Mutating a nanobody against a beetle mitochondrial 10 kDa heat shock protein

Target, the mitochondrial 10 kDa heat shock protein from Cucujiformia: MAAAALPKVVAQFKKIAPLANRVLIKKADPITQTKGGIVLPDQTKTRIHRGTAIAVGPGGRNDNGQVIPMQVKPGDDVLLPDYGATKVELEKDEVYFIYRETEILATIPE

Starting nanobody, numbered sequentially along the chain: QVQLVESGGGLVQVGGSLRLSCVVSGSVLSRGRLGWYRQAPGKRREMVADISARGLPNYAGSVKGRFTISRDNAKKTSYLQMNNVKPEDTGVYYCRLLGPESYWGQGTQVTVSS

Modelled complex:
Amino acid sequence: MAAAALPKVVAQFKKIAPLANRVLIKKADPITQTKGGIVLPDQTKTRIHRGTAIAVGPGGRNDNGQVIPMQVKPGDDVLLPDYGATKVELEKDEVYFIYRETEILATIPE
Amino acid sequence: QVQLVESGGGLVQVGGSLRLSCVVSGSVLSRGRLGWYRQAPGKRREMVADISARGLPNYAGSVKGRFTISRDNAKKTSYLQMNNVKPEDTGVYYCRLLGPESYWGQGTQVTVSS
């Protein structure tokens, strides 16, 4: 990587392996309209976001040191709060978010 | 082994349309996001769009409103409909399966001519 050609933070990695109970999330764009053409309240203004789990950590540990298995699996679509995440931008417009599993609101059923 | 094969690239005039396809074969995570990335000569690869198994899309700002990503899970295929193409859309377009492992296709060339 040429030092002079790095105008912003760009992480060069093949994959991110989340630690503990963390989940790497790719967020979806907000939905602005129903199928019936009714304009929804702006989803970008709500406190609930949607995304897909890309990678999951091995699990957190309880007070006894035992690993608590992750319930979220790679590929799951999830409901997310609008807070608590760490944003990671890898390439132009390639943005991911790291959440703890305990912050994920729900999985979206198939 | 997961394999991704792109098709549909070619020459397209400014303002025109082109549809790219990506067929995924092998052992496949049916729930993974499928994406399209592109690389122009001398530039870094950039995200164009991706879509969850349930059809929840995400677009780069530069293509939003012009490109549409879709997928057909039965055919294990992702589509990128490119409308109103611009010269800056020229590049090699790569299909990607997003997940714990990163799987990429070999790419298909799109050239936008004036």

All structures and effects on binding here are a model's computed estimates, not measurements.

1. The first candidate changed nanobody arginine 31 to asparagine (CDR1), arginine 54 to isoleucine (CDR2) and glycine 99 to leucine (CDR3). Arg31 had salt-bridged to target Asp76 and Glu110, Arg54 to target Asp77, and Gly99 had grazed target Ile54. The predicted binding verdict was strongly unfavorable against the starting design, the initial reference. No reliable pose emerged, perhaps because that acidic patch lost two partners at once.

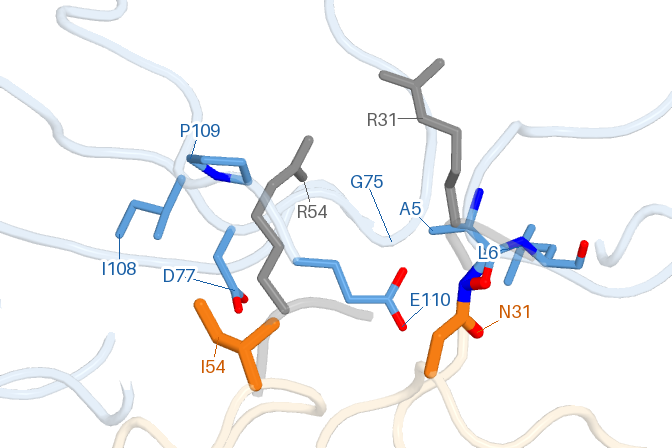
Arginine 54 to isoleucine and arginine 31 to asparagine near target Asp77 and Glu110, with old side chains gray, new ones orange and target residues blue. Only one of the repeated predictions is pictured each time, with dashes for its possible hydrogen bonds; the description keeps to bonds found in a majority of the models.

2. Next came asparagine 58 to lysine in CDR2 and proline 100 to glycine in CDR3. Asn58 had brushed target Lys26 through Asp29, while Pro100 rested on target Pro74. Predicted binding worsened sharply, and the model could not place the nanobody confidently. Trading rigid proline for glycine may have loosened CDR3.

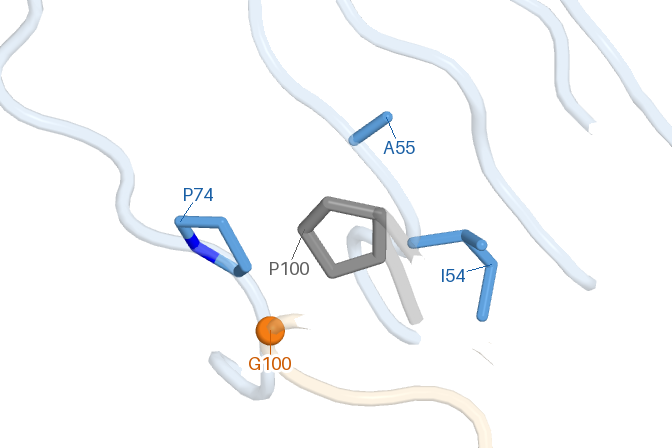
Proline 100 to glycine, overlaid on the reference pose, near target Ile54 and Pro74.

3. This candidate paired arginine 54 to glycine with glycine 99 to glutamate. Besides pairing with target Asp77, Arg54 had hydrogen-bonded to the backbone of target Ile108 and Pro109; Gly99 hardly touched anything. Modelled binding was much weaker, with no dependable pose. Glycine offered no side-chain hydrogen bonds, and glutamate probably suited the greasy target Ile54 poorly.

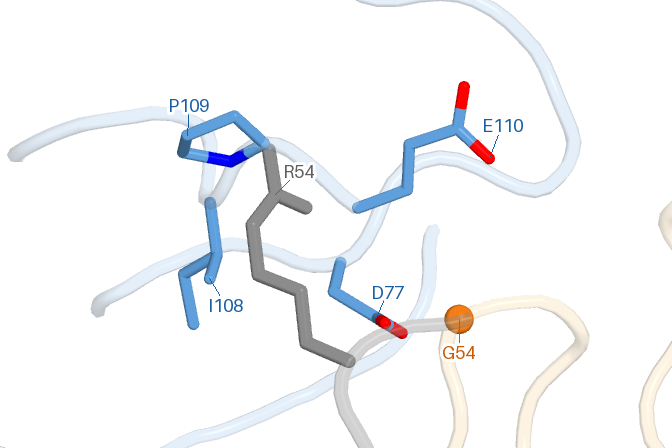
Arginine 54 to glycine beside target Asp77, Ile108, Pro109 and Glu110.

4. Arginine 54 to asparagine was combined with asparagine 58 to lysine. Arg54 had spanned target Asp77 and the C-terminal tail, whereas Asn58 made only glancing contacts. The computed verdict was favorable, and this became the reference. Asn54 hydrogen-bonded to target Asp77, while Lys58 lay against target Ala28 and salt-bridged to Asp29. A compact donor apparently sufficed at 54, and the new charge pair plausibly helped. Lysine's presence here also cast suspicion on Gly100 in candidate 2.

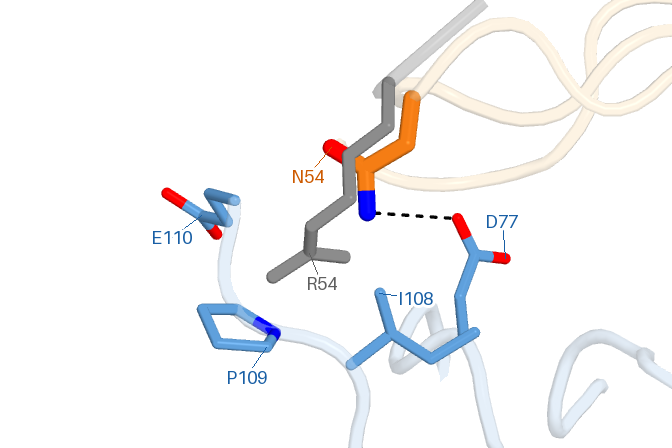
Arginine 54 to asparagine near target Asp77 and Glu110.

5. The mutations here were arginine 31 to valine and leucine 56 to aspartate (CDR2). Arg31 had paired with target Asp76 and Glu110, and Leu56 had leaned on target Arg50 and Asp77. Expected binding fell steeply, leaving no credible pose. Valine could not form salt bridges, and aspartate may have been repelled by target Asp77 despite the nearby arginine.

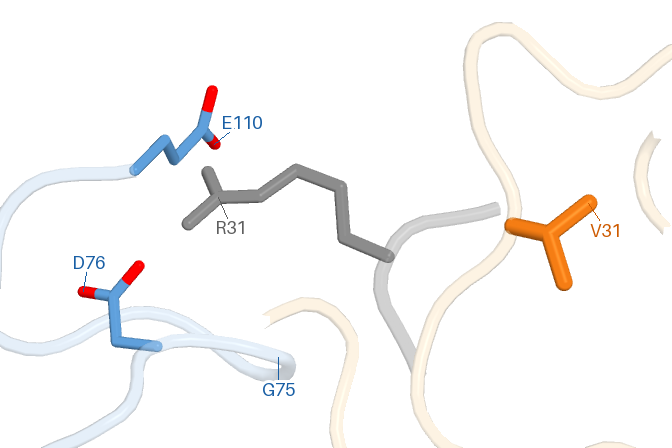
Arginine 31 to valine, overlaid on the reference pose, near target Asp76 and Glu110.

6. This candidate carried arginine 31 to methionine, serine 52 to asparagine (CDR2) and arginine 96 to histidine (CDR3). The old residues had engaged target Asp76 and Glu110, Asp77, and Glu94, respectively. Binding afterward was predicted to be far weaker, and the placement was uncertain. Disturbing contacts to four acids together was probably too much.

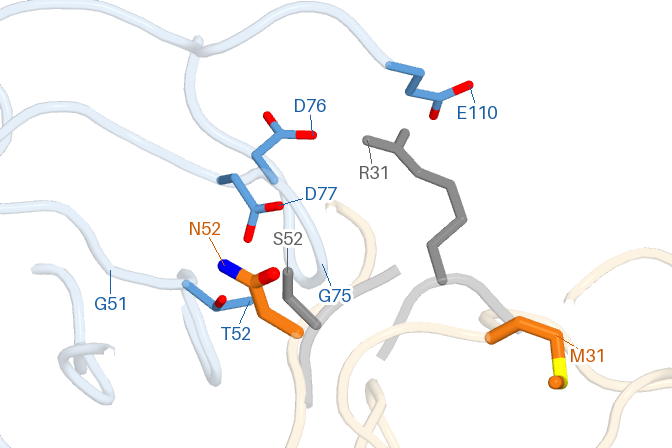
Arginine 31 to methionine and serine 52 to asparagine, overlaid on the reference pose, near target Asp76, Asp77 and Glu110.

7. Asparagine 54 to isoleucine came with leucine 56 to tyrosine. Asn54 had hydrogen-bonded to target Asp77, and Leu56 had touched both that residue and target Arg50. The modelled verdict was heavily unfavorable, without a trustworthy pose. Isoleucine's inability to hydrogen-bond offered one explanation, though tyrosine's share could not be separated.

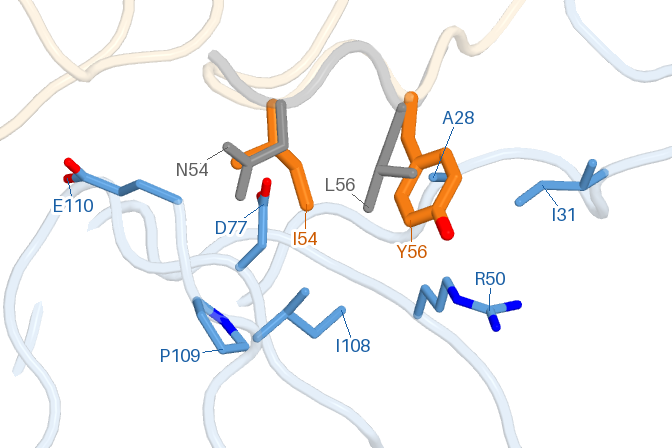
Leucine 56 to tyrosine and asparagine 54 to isoleucine, overlaid on the reference pose, near target Arg50, Asp77 and Ile108.

8. Next were tyrosine 59 to glycine (CDR2) and arginine 96 to alanine. Tyr59 had bonded through its backbone to target Asp29, and Arg96 had salt-bridged to target Glu94. Computed binding worsened greatly, and no convincing complex formed. Alanine removed the charge pair, while glycine may have made the backbone at 59 too mobile.

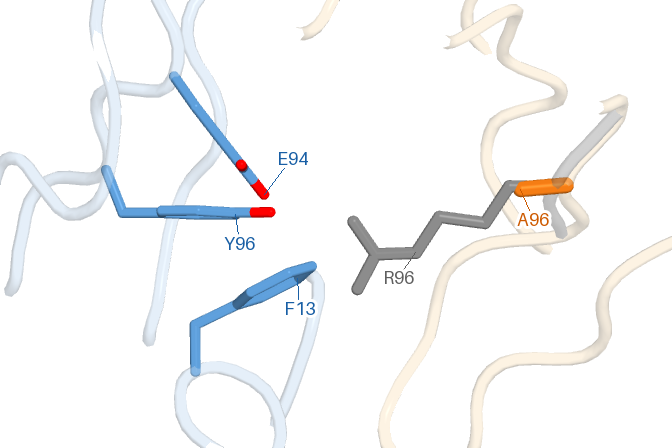
Arginine 96 to alanine, overlaid on the reference pose, near target Glu94 and Tyr96.

9. This candidate made arginine 33 to isoleucine (CDR1) and restored asparagine 54 to arginine. Arg33 had contacted target Lys26 and hydrogen-bonded to Thr52; Asn54 had bonded to target Asp77. Predicted binding was much weaker, and the pose shifted. Ile33 touched target Lys26, Thr52 and Ile54, while Arg54 regained the tail's backbone and salt-bridged to target Glu110 rather than Asp77. These reasonable-looking contacts did not explain the drop.

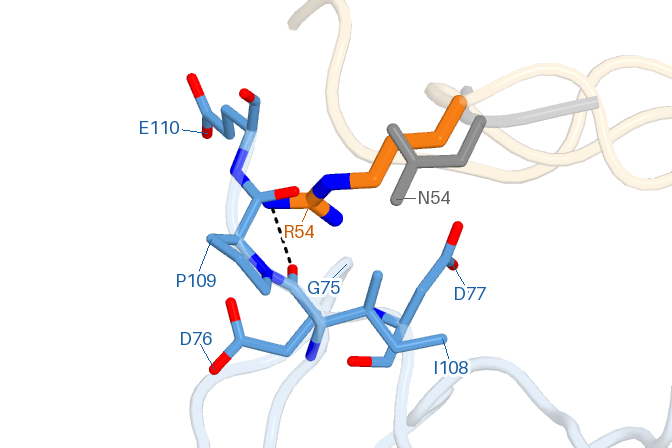
Asparagine 54 to arginine beside target Asp77, Ile108, Pro109 and Glu110.

10. Three mutations followed: leucine 56 to glutamate, proline 57 to valine and arginine 96 to tyrosine. Leu56 had sat against target Arg50 and Asp77, Pro57 had shared a backbone hydrogen bond with target Asp29, and Arg96 had paired with target Glu94. The predicted verdict was decidedly unfavorable, with the docking unresolved. An acid near target Asp77, a less constrained CDR2 and a lost salt bridge were all plausible causes.

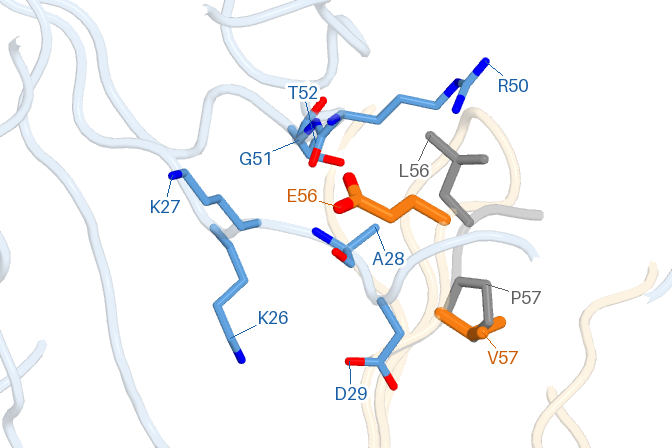
Leucine 56 to glutamate and proline 57 to valine, overlaid on the reference pose, near target Asp29 and Arg50.

11. Here the changes were aspartate 50 to tryptophan (CDR2), leucine 56 to tryptophan and leucine 98 to phenylalanine (CDR3). Asp50 had salt-bridged to target Lys26, while the leucines had touched target Arg50 and Asp77, and Ile54, respectively. Modelled binding deteriorated badly, and no pose was convincing. Three larger rings may have overcrowded the interface.

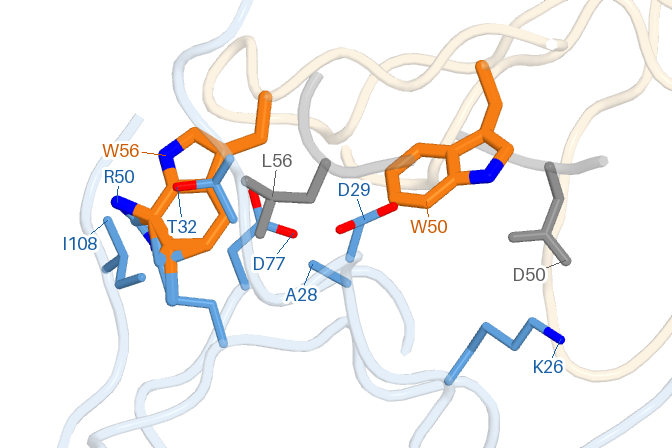
Leucine 56 to tryptophan and aspartate 50 to tryptophan near target Lys26, Arg50 and Asp77.

12. This candidate combined arginine 33 to tyrosine, serine 52 to threonine and asparagine 54 to serine. Arg33 had hydrogen-bonded to target Thr52, and the other two to target Asp77. Expected binding was far weaker, with no reliable placement. All three replacements could still donate hydrogen bonds, so shape and reach probably mattered too.

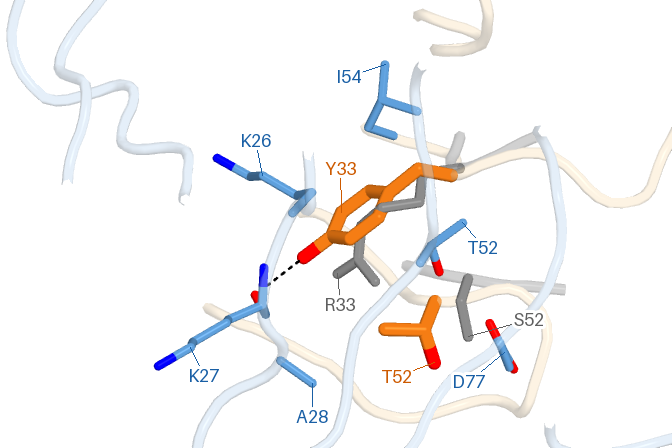
Arginine 33 to tyrosine and serine 52 to threonine near target Lys26, Thr52 and Asp77.

13. Arginine 31 to lysine was paired with aspartate 50 to asparagine. Arg31 had formed salt bridges with target Asp76 and Glu110, and Asp50 with target Lys26. The computed verdict was strongly unfavorable, and the pose was uncertain. Lysine may have been a poor substitute for arginine's broad guanidinium group, or asparagine may have surrendered a salt bridge without adding packing.

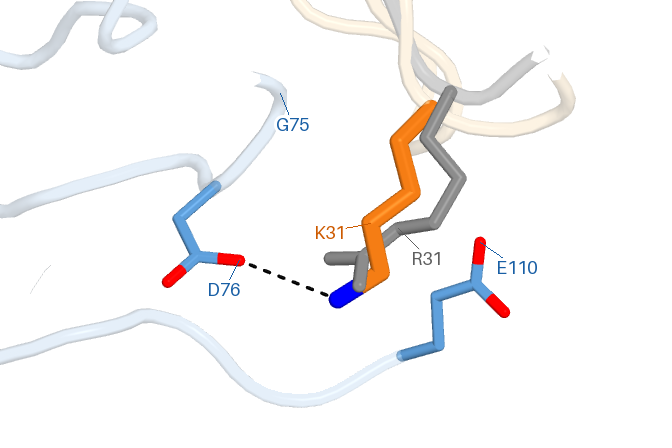
Arginine 31 to lysine near target Gly75, Asp76 and Glu110.

14. Next came serine 52 to tyrosine, asparagine 54 to valine and tyrosine 59 to phenylalanine. Ser52 and Asn54 had both hydrogen-bonded to target Asp77, and the Tyr59 backbone to target Asp29. Predicted binding worsened severely, without a credible complex. Phenylalanine could in principle keep a backbone bond, so losing both small donors seemed the likelier cause.

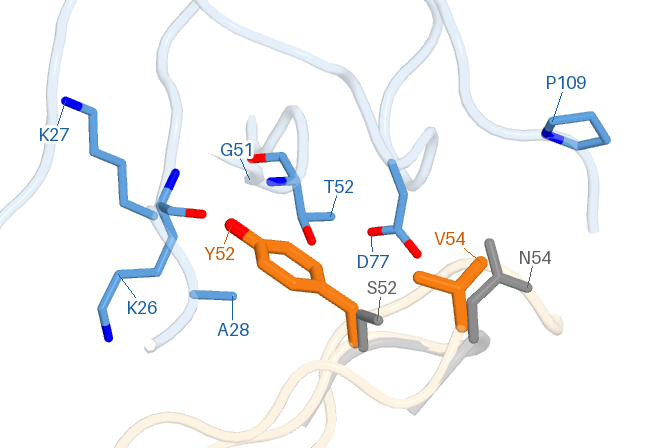
Asparagine 54 to valine and serine 52 to tyrosine, overlaid on the reference pose, near target Lys26, Thr52 and Asp77.

15. This candidate changed arginine 33 to leucine and leucine 56 to phenylalanine. Arg33 had contacted target Lys26 and Thr52, and Leu56 target Arg50 and Asp77. Modelled binding was stronger, making this the reference. Leu33 gave up the Thr52 hydrogen bond but added target Ile54, Phe56 extended to target Ile108, and Asn54 gained a bond to that residue's backbone. Broader packing and removing a positive charge near target Lys26 may have helped. Ile33 had touched the same residues in candidate 9, however, so those contacts alone were not enough.

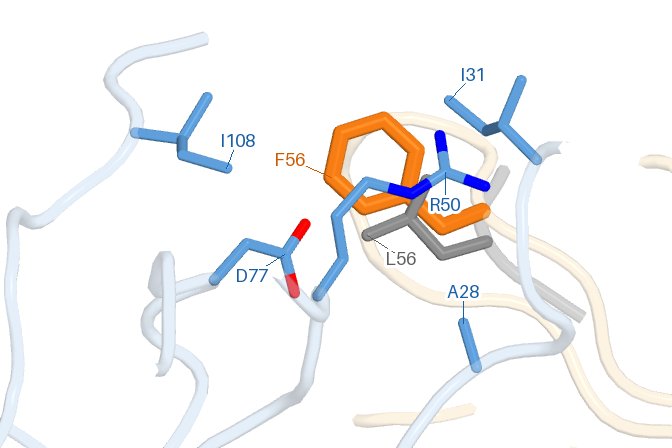
Leucine 56 to phenylalanine near target Arg50, Asp77 and Ile108.

16. The mutations were leucine 34 to methionine (CDR1), aspartate 50 to tyrosine and glycine 99 to leucine. Leu34 had made no lasting target contact, Asp50 had paired with target Lys26, and Gly99 had skimmed target Ile54. The predicted verdict was favorable, and all three were carried into the reference. Tyr50 lay against target Lys26 and Lys27 and hydrogen-bonded to the Lys27 backbone. Leu99 covered target Ile54, Pro74 and Gly75, while Met34 stayed off the interface. The added packing apparently outweighed losing the salt bridge and the contacts of framework Tyr37 and Met47 with target Glu94. Leu99 had also appeared in candidate 1, so its benefit, if any, depended on context.

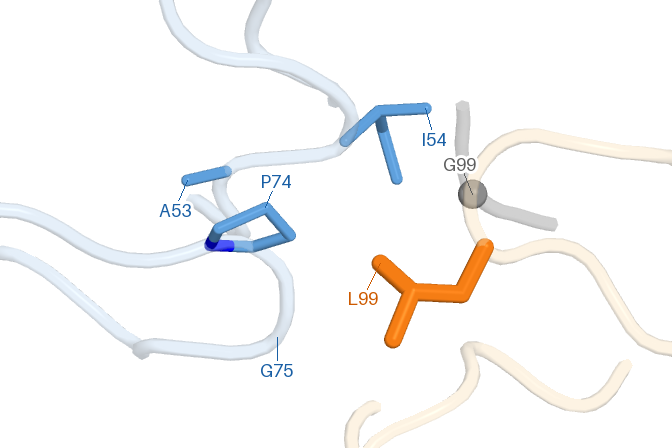
Glycine 99 to leucine near target Ile54, Pro74 and Gly75.

17. Arginine 31 to serine came with tyrosine 59 to proline. Arg31 had touched target Gly75 and salt-bridged to Glu110, while the Tyr59 backbone bonded to target Asp29. Computed binding worsened sharply, leaving no dependable pose. Serine was presumably too short to reach the acid, and proline lacked a backbone NH to donate.

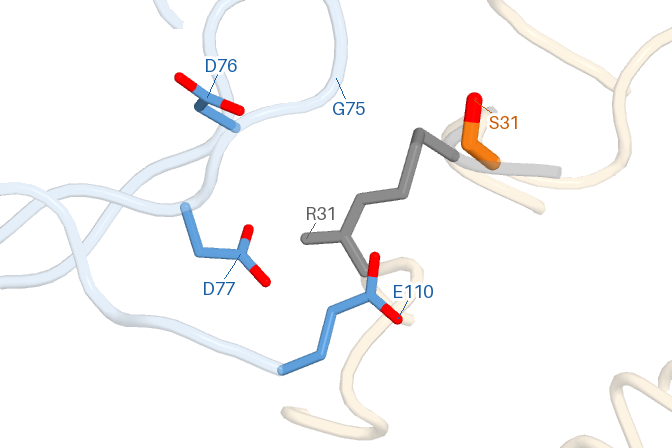
Arginine 31 to serine, overlaid on the reference pose, near target Gly75 and Glu110.

18. This candidate combined arginine 31 to serine with arginine 96 to histidine. The arginines had paired with target Glu110 and Glu94, respectively, with Arg96 also close to the like-charged target Lys26. Predicted binding was far weaker, although a pose remained. Ser31 only grazed target Pro74 and Gly75, and His96 made no stable contact. Tyr50 also lost its packing on target Lys27, and Leu99 on target Ile54. The two salt bridges had probably helped seat the neighboring side chains.

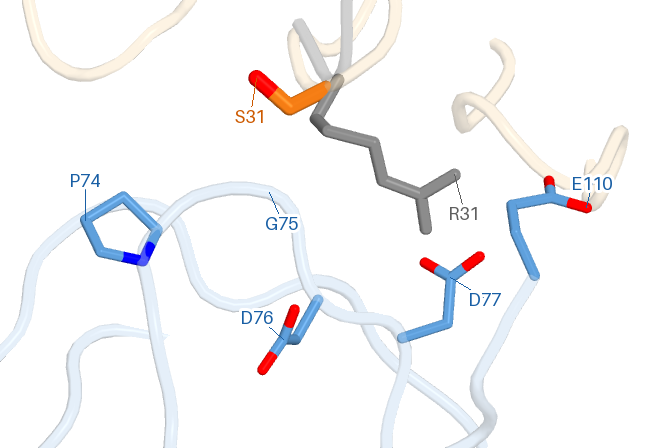
Arginine 31 to serine near target Pro74, Gly75 and Glu110.

The best design was candidate 16, which combined its mutations with those of candidates 4 and 15. It had a confidently modelled interface and was predicted to bind far better than the start.

Final sequence: QVQLVESGGGLVQVGGSLRLSCVVSGSVLSRGLMGWYRQAPGKRREMVAYISANGFPKYAGSVKGRFTISRDNAKKTSYLQMNNVKPEDTGVYYCRLLLPESYWGQGTQVTVSS

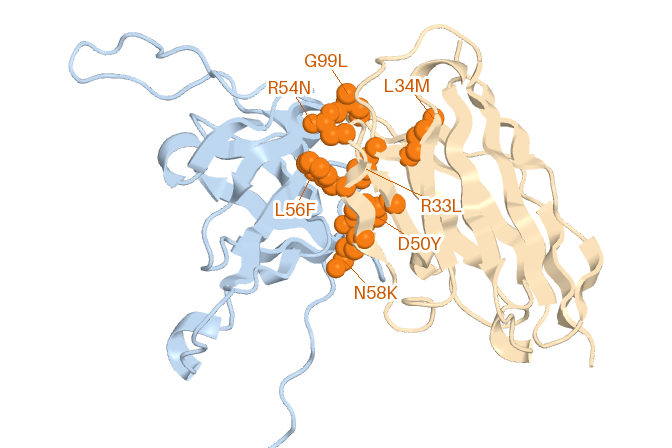
The final complex, with the target pale blue, the nanobody pale orange and side chains differing from the start as orange spheres.

Since mutations always came in groups, the lessons for single positions are inferences. The predictions favor matching this target's acids: nanobody Arg31 for target Glu110, Arg96 for Glu94, and Lys58 and framework Lys64 for Asp29. Target Asp77 appears to prefer compact hydrogen-bond donors, Ser52 and Asn54, while nanobody Pro57 and Tyr59 hold target Asp29 through their backbones.

Between these polar anchors, the predictions favor close packing: Leu33 and Tyr50 against target Lys26, Phe56 against target Arg50 and Ile108, and Leu98, Leu99 and Pro100 around target Ile54. They argue against replacing Arg31, Arg96 or Ser52, putting a nonpolar residue at 54 or an acid at 56 or 99, adding several bulky rings at once, and introducing glycine at 59 or 100 or proline at 59.